# Fitting a nanobody to a TetR-type protein

The surface this nanobody covered was mostly helical, with exposed hydrophobic side chains set among acidic and basic ones. It belonged to an HTH TetR-type domain-containing protein from Bacillota. A structure prediction model produced every structure and binding outcome here; none was measured.

Target sequence: MKAQNANHSSAKTRKLIKAAFAKMLSEKRTMDDITVTELVKRADINRGTFYIHYDDIYAVAEDYENELIDRFFDDTKLLSSKSPEAFIDSMFDYIRKNDESYKLLCRSNDILSPAQKLISIASSKLIEICYKDPVLRHRKFLELDINVFIEGLVCEYVKYCRGISAVTPEILYEYTKTWSKGFKTKPVEDEKPGVITAQTL

Starting nanobody: EVQLVESGGGLVQAGGSLRLSCAASGSNFISIRSRWYRQAPGKQRELVASISFTGSTDYVDSVKGRFTISRDNAENTLYLQMNSLKPEDTAVYYCWDRSLFDGGEDYWGQGTQVTVSS

Numbering ran sequentially along each chain, not by an antibody scheme. Initially, I32 in CDR1 lay against target F73 and L79, CDR2 sat around target D70, and CDR3 reached from target S124 to K132. Each step changed the baseline, the best design up to that point. All mutations were in the nanobody.

## CDR3 and the hydrophobic patch

Step 1 was G103E, at a CDR3 glycine that only grazed target L79, S80 and K125. The predicted effect was positive, and the mutation joined the baseline. The glutamate lay against target K82 and formed a salt bridge with it, a likely source of the gain.

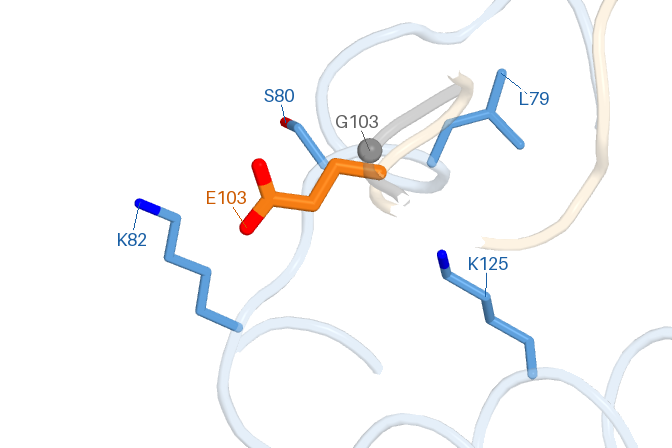
G103E near target L79, S80, K82 and K125, with the old side chain gray, the new one orange and target residues blue. The close-ups each come from a single predicted structure, whose polar contacts are dashed; the text counts only contacts that most of the models share.

Step 2 combined F53Y and T57Q in CDR2 with L100I in CDR3. F53 had rested on target F73, K117 and I121, and T57 had brushed target A11 and R14. L100 had touched target I121 and K125, with a backbone hydrogen bond to the latter. The predicted effect was neutral, so the baseline stood. Y53 lost K117, Q57 remained peripheral, I100 added F73, and nanobody I30 met I121. These changes may have been minor or may have canceled out.

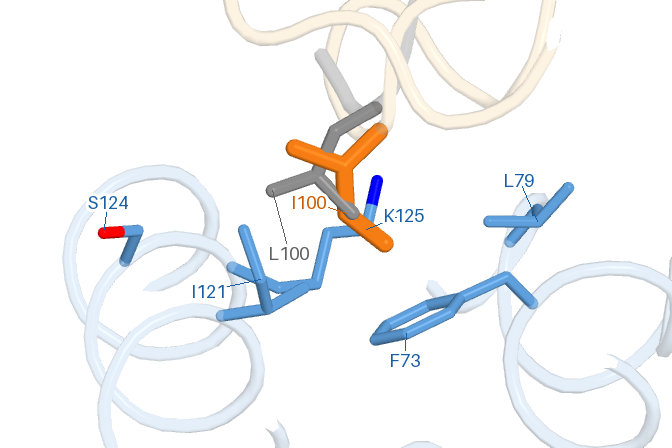
L100I among target F73, L79, I121, S124 and K125.

Step 3 made F53L alone, replacing the ring that rested on target F73, K117 and I121. Its predicted effect was positive, and it was kept. Leucine retained F73 and I121 while the nanobody shifted, bringing its framework K64 against target N7. A smaller hydrophobic side chain may have let it settle more comfortably.

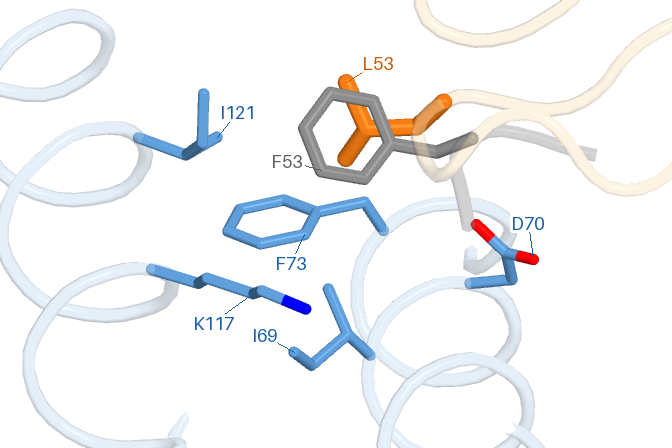
F53L beside target I69, D70, F73, K117 and I121.

## The acidic patch and the loop edges

Step 4 brought together S56R and D58E in CDR2 and E105K in CDR3. S56 had skimmed target D70, while the other two had no stable contact. The predicted effect was positive, and all three were carried forward. R56 formed salt bridges with target D63 and D70 and lay along N66 and E67, despite the like charge of target K18 nearby. E58 and K105 found no lasting partner. Arginine's fit to this acidic patch was a plausible explanation, though it was not tested alone.

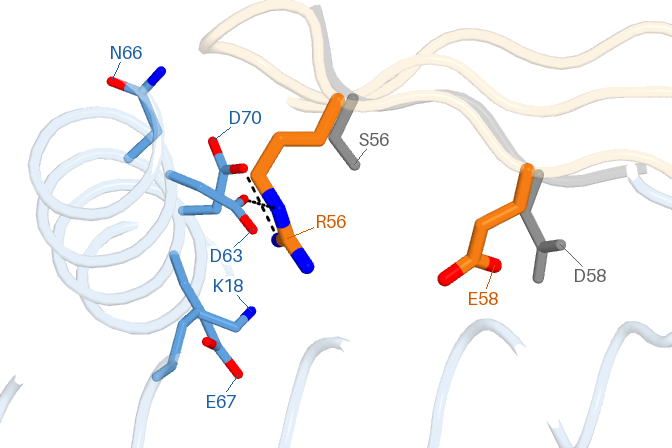
S56R and D58E, with target K18, D63, N66, E67 and D70.

Step 5, N28T, changed a CDR1 residue with no lasting hold on the target. The predicted effect was negative, and asparagine stayed. Threonine made no stable contact either, so the contacts did not explain the result.

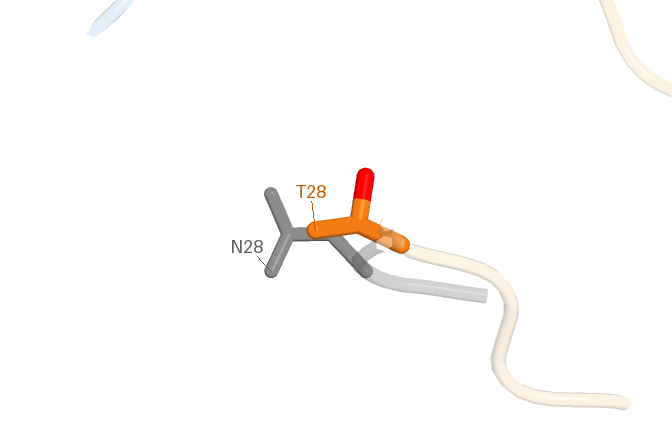
N28T, with no target residue close enough to draw.

Step 6 paired L100I with G104Y in CDR3. L100 had leaned on target I121 and K125, and G104 had lightly touched L79 and K125. The pair had a strongly negative predicted effect and was dropped. I100 again added target F73 and Y104 reached T76, but nanobody R98 lost its contact with target L79. Since L100I had appeared in a neutral combination, tyrosine was the likelier cause, perhaps by distorting the loop.

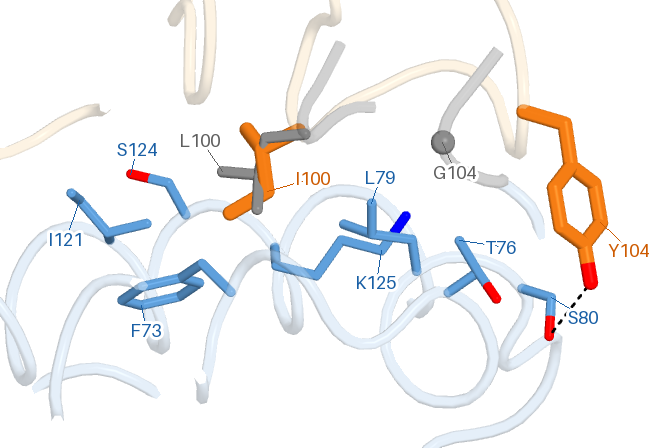
L100I and G104Y, with target F73, T76, L79, I121 and K125.

In step 7, R33L replaced a CDR1 arginine that formed a salt bridge with target D74. The predicted effect was neutral, leaving R33 in place. Leucine had no stable contact, but nanobody R98 picked up a salt bridge to D74, which may have compensated.

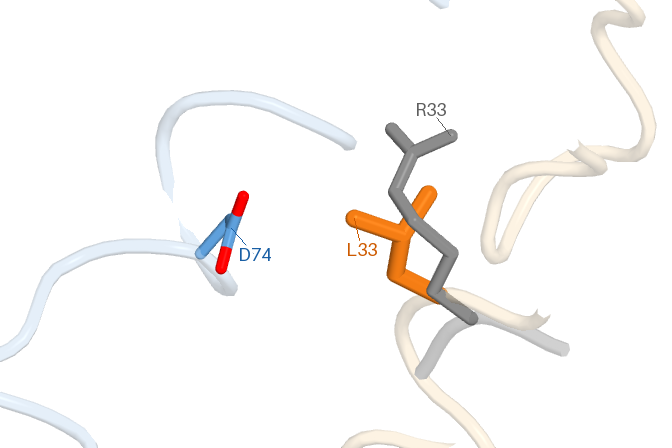
R33L beside target D74.

## Contacts across the three loops

Step 8 combined I30K, R56H and F101G, one in each CDR. I30 had grazed target S124, R56 had bridged target D63 and D70, and F101 had covered target S124 and E128. The predicted effect was strongly negative, and none was kept. The model could not place this nanobody with confidence. Losing both the arginine's charge and the aromatic ring could have been responsible, but the three mutations could not be separated.

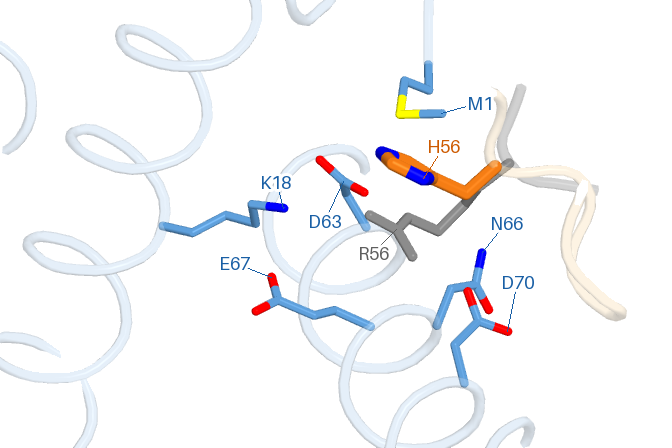
R56H, with target K18, D63, N66, E67 and D70.

Step 9 was E103L, where glutamate had touched target S80 and paired with K82. Here the predicted effect was strongly negative, so glutamate remained. Leucine still touched both residues but could not form the salt bridge. Together with step 1, this suggested that charge mattered more here than filling space.

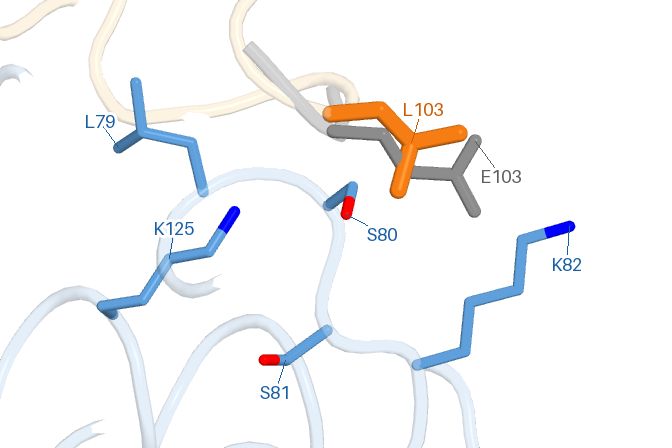
E103L near target S80, S81 and K82.

## CDR2 around target D70

Step 10 introduced S52Y in CDR2 and D106E in CDR3. S52 had touched and hydrogen-bonded to target D70; D106 had no stable contact. The predicted effect was positive, and both entered the baseline. Y52 lay against D70 without that hydrogen bond, and E106 made no lasting contact. The nanobody shifted, its L53 gained a backbone hydrogen bond to D70, and its framework D61 and K64 met target S9 and S10. The new seating may have helped, though neither mutation could be credited alone.

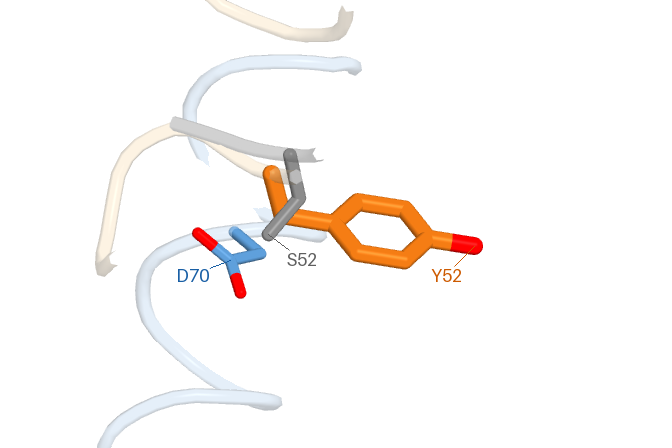
S52Y beside target D70.

Step 11, E58F, changed a CDR2 glutamate that just brushed target R14. With a negative predicted effect, it was discarded. Phenylalanine found no stable partner, and the framework contacts with target S9 and S10 disappeared. An acidic side chain may have suited the vicinity of R14 better.

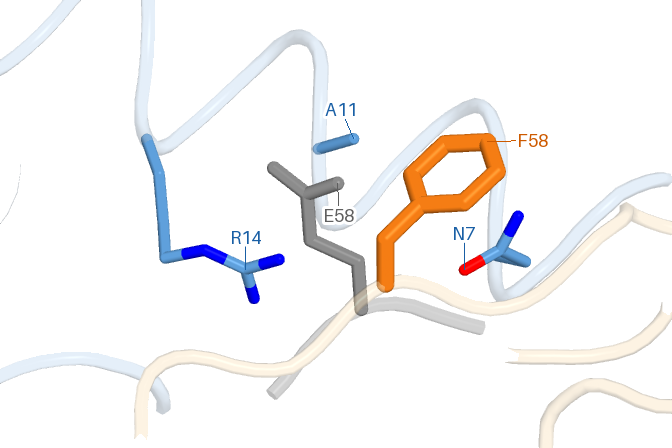
E58F near target N7, A11 and R14.

Step 12 made Y52N, replacing the ring that lay on target D70. The predicted effect was negative, and tyrosine was retained. Asparagine still touched D70, but nanobody D61 lost target S9. The larger ring may have supported the orientation that brought the framework into contact.

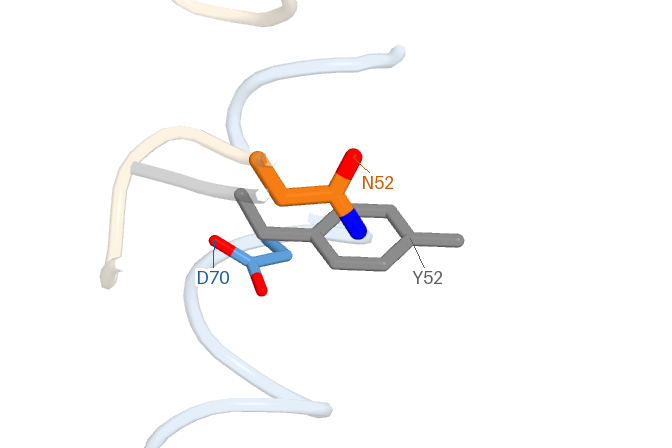
Y52N beside target D70.

## The turns of CDR3 and CDR2

Step 13 was G104L alone, at the glycine that skimmed target L79. Its predicted effect was strongly negative, and glycine stayed. Leucine reached target T76 and L79, but nanobody I32 lost target F73 and L79, and nanobody L53 lost its backbone bond to D70. As with tyrosine, added bulk apparently cost contacts elsewhere, suggesting a need for glycine's small size or flexibility.

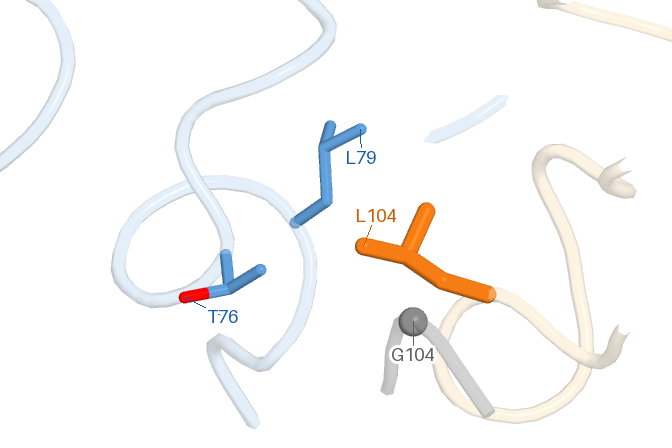
G104L beside target T76 and L79.

Step 14, T54N, changed a CDR2 threonine that nestled against target N66, I69 and D70, hydrogen-bonding to D70 through both backbone and side chain. The predicted effect was strongly negative, so the baseline held. No reliable binding pose emerged. Asparagine, though also polar, probably could not reproduce the fit of threonine's hydroxyl and methyl groups.

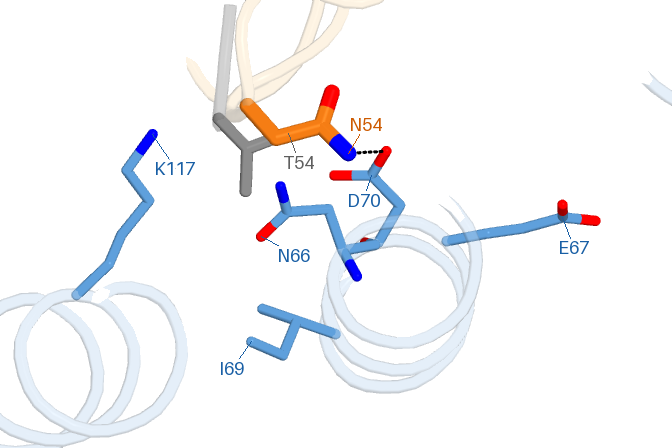
T54N among target N66, E67, I69, D70 and K117.

Step 15 was D102N in CDR3. The aspartate had formed a salt bridge with target K132 and a backbone hydrogen bond to the like-charged E128. The predicted effect was neutral, and aspartate remained. Asparagine kept the backbone bond and hydrogen-bonded to K132, so relief from repulsion may have offset the lost salt bridge. Elsewhere, nanobody L53 gained a backbone bond to target K117, while the framework lost target S9 and S10.

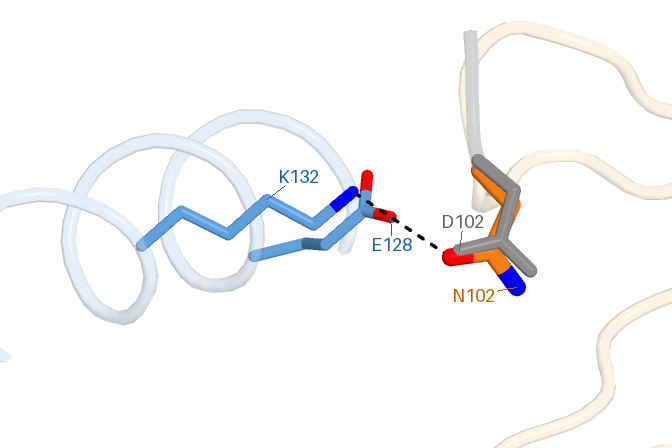
D102N beside target E128 and K132.

## The whole interface

The best design came from step 10 and carried S52Y, F53L, S56R, D58E, G103E, E105K and D106E. The predicted effect relative to the start was strongly positive, and the modelled interface was confident.

Final nanobody: EVQLVESGGGLVQAGGSLRLSCAASGSNFISIRSRWYRQAPGKQRELVASIYLTGRTEYVDSVKGRFTISRDNAENTLYLQMNSLKPEDTAVYYCWDRSLFDEGKEYWGQGTQVTVSS

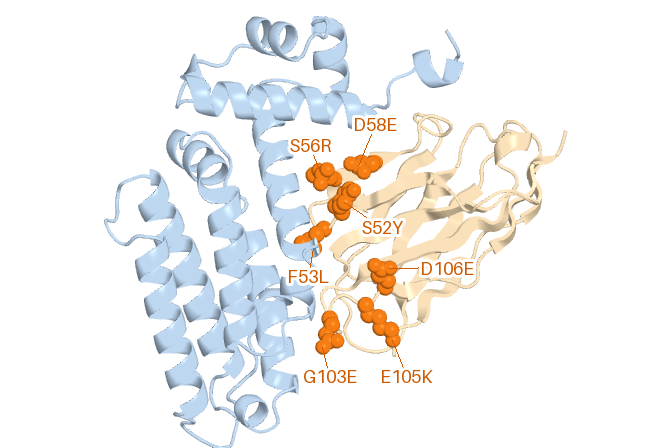
The final complex, with the target pale blue, the nanobody pale orange and side chains that differ from the start as orange spheres.

The predictions favored a CDR2 built around target D70: tyrosine over asparagine at nanobody position 52, threonine at 54, and probably arginine at 56 to reach target D63 as well. Hydrophobic nanobody residues I32, L53 and L100 covered the patch formed by target F73, L79 and I121, with leucine preferred to phenylalanine at 53. F101 lay over target S124 and E128.

At the edges, the predictions favored glutamate at nanobody position 103 for target K82. Position 102 accepted aspartate or asparagine opposite target K132, and either nanobody R33 or R98 could pair with target D74. The predictions argued against bulk at nanobody position 104, hydrophobic replacements at 58 or 103, asparagine at 54 and threonine at 28.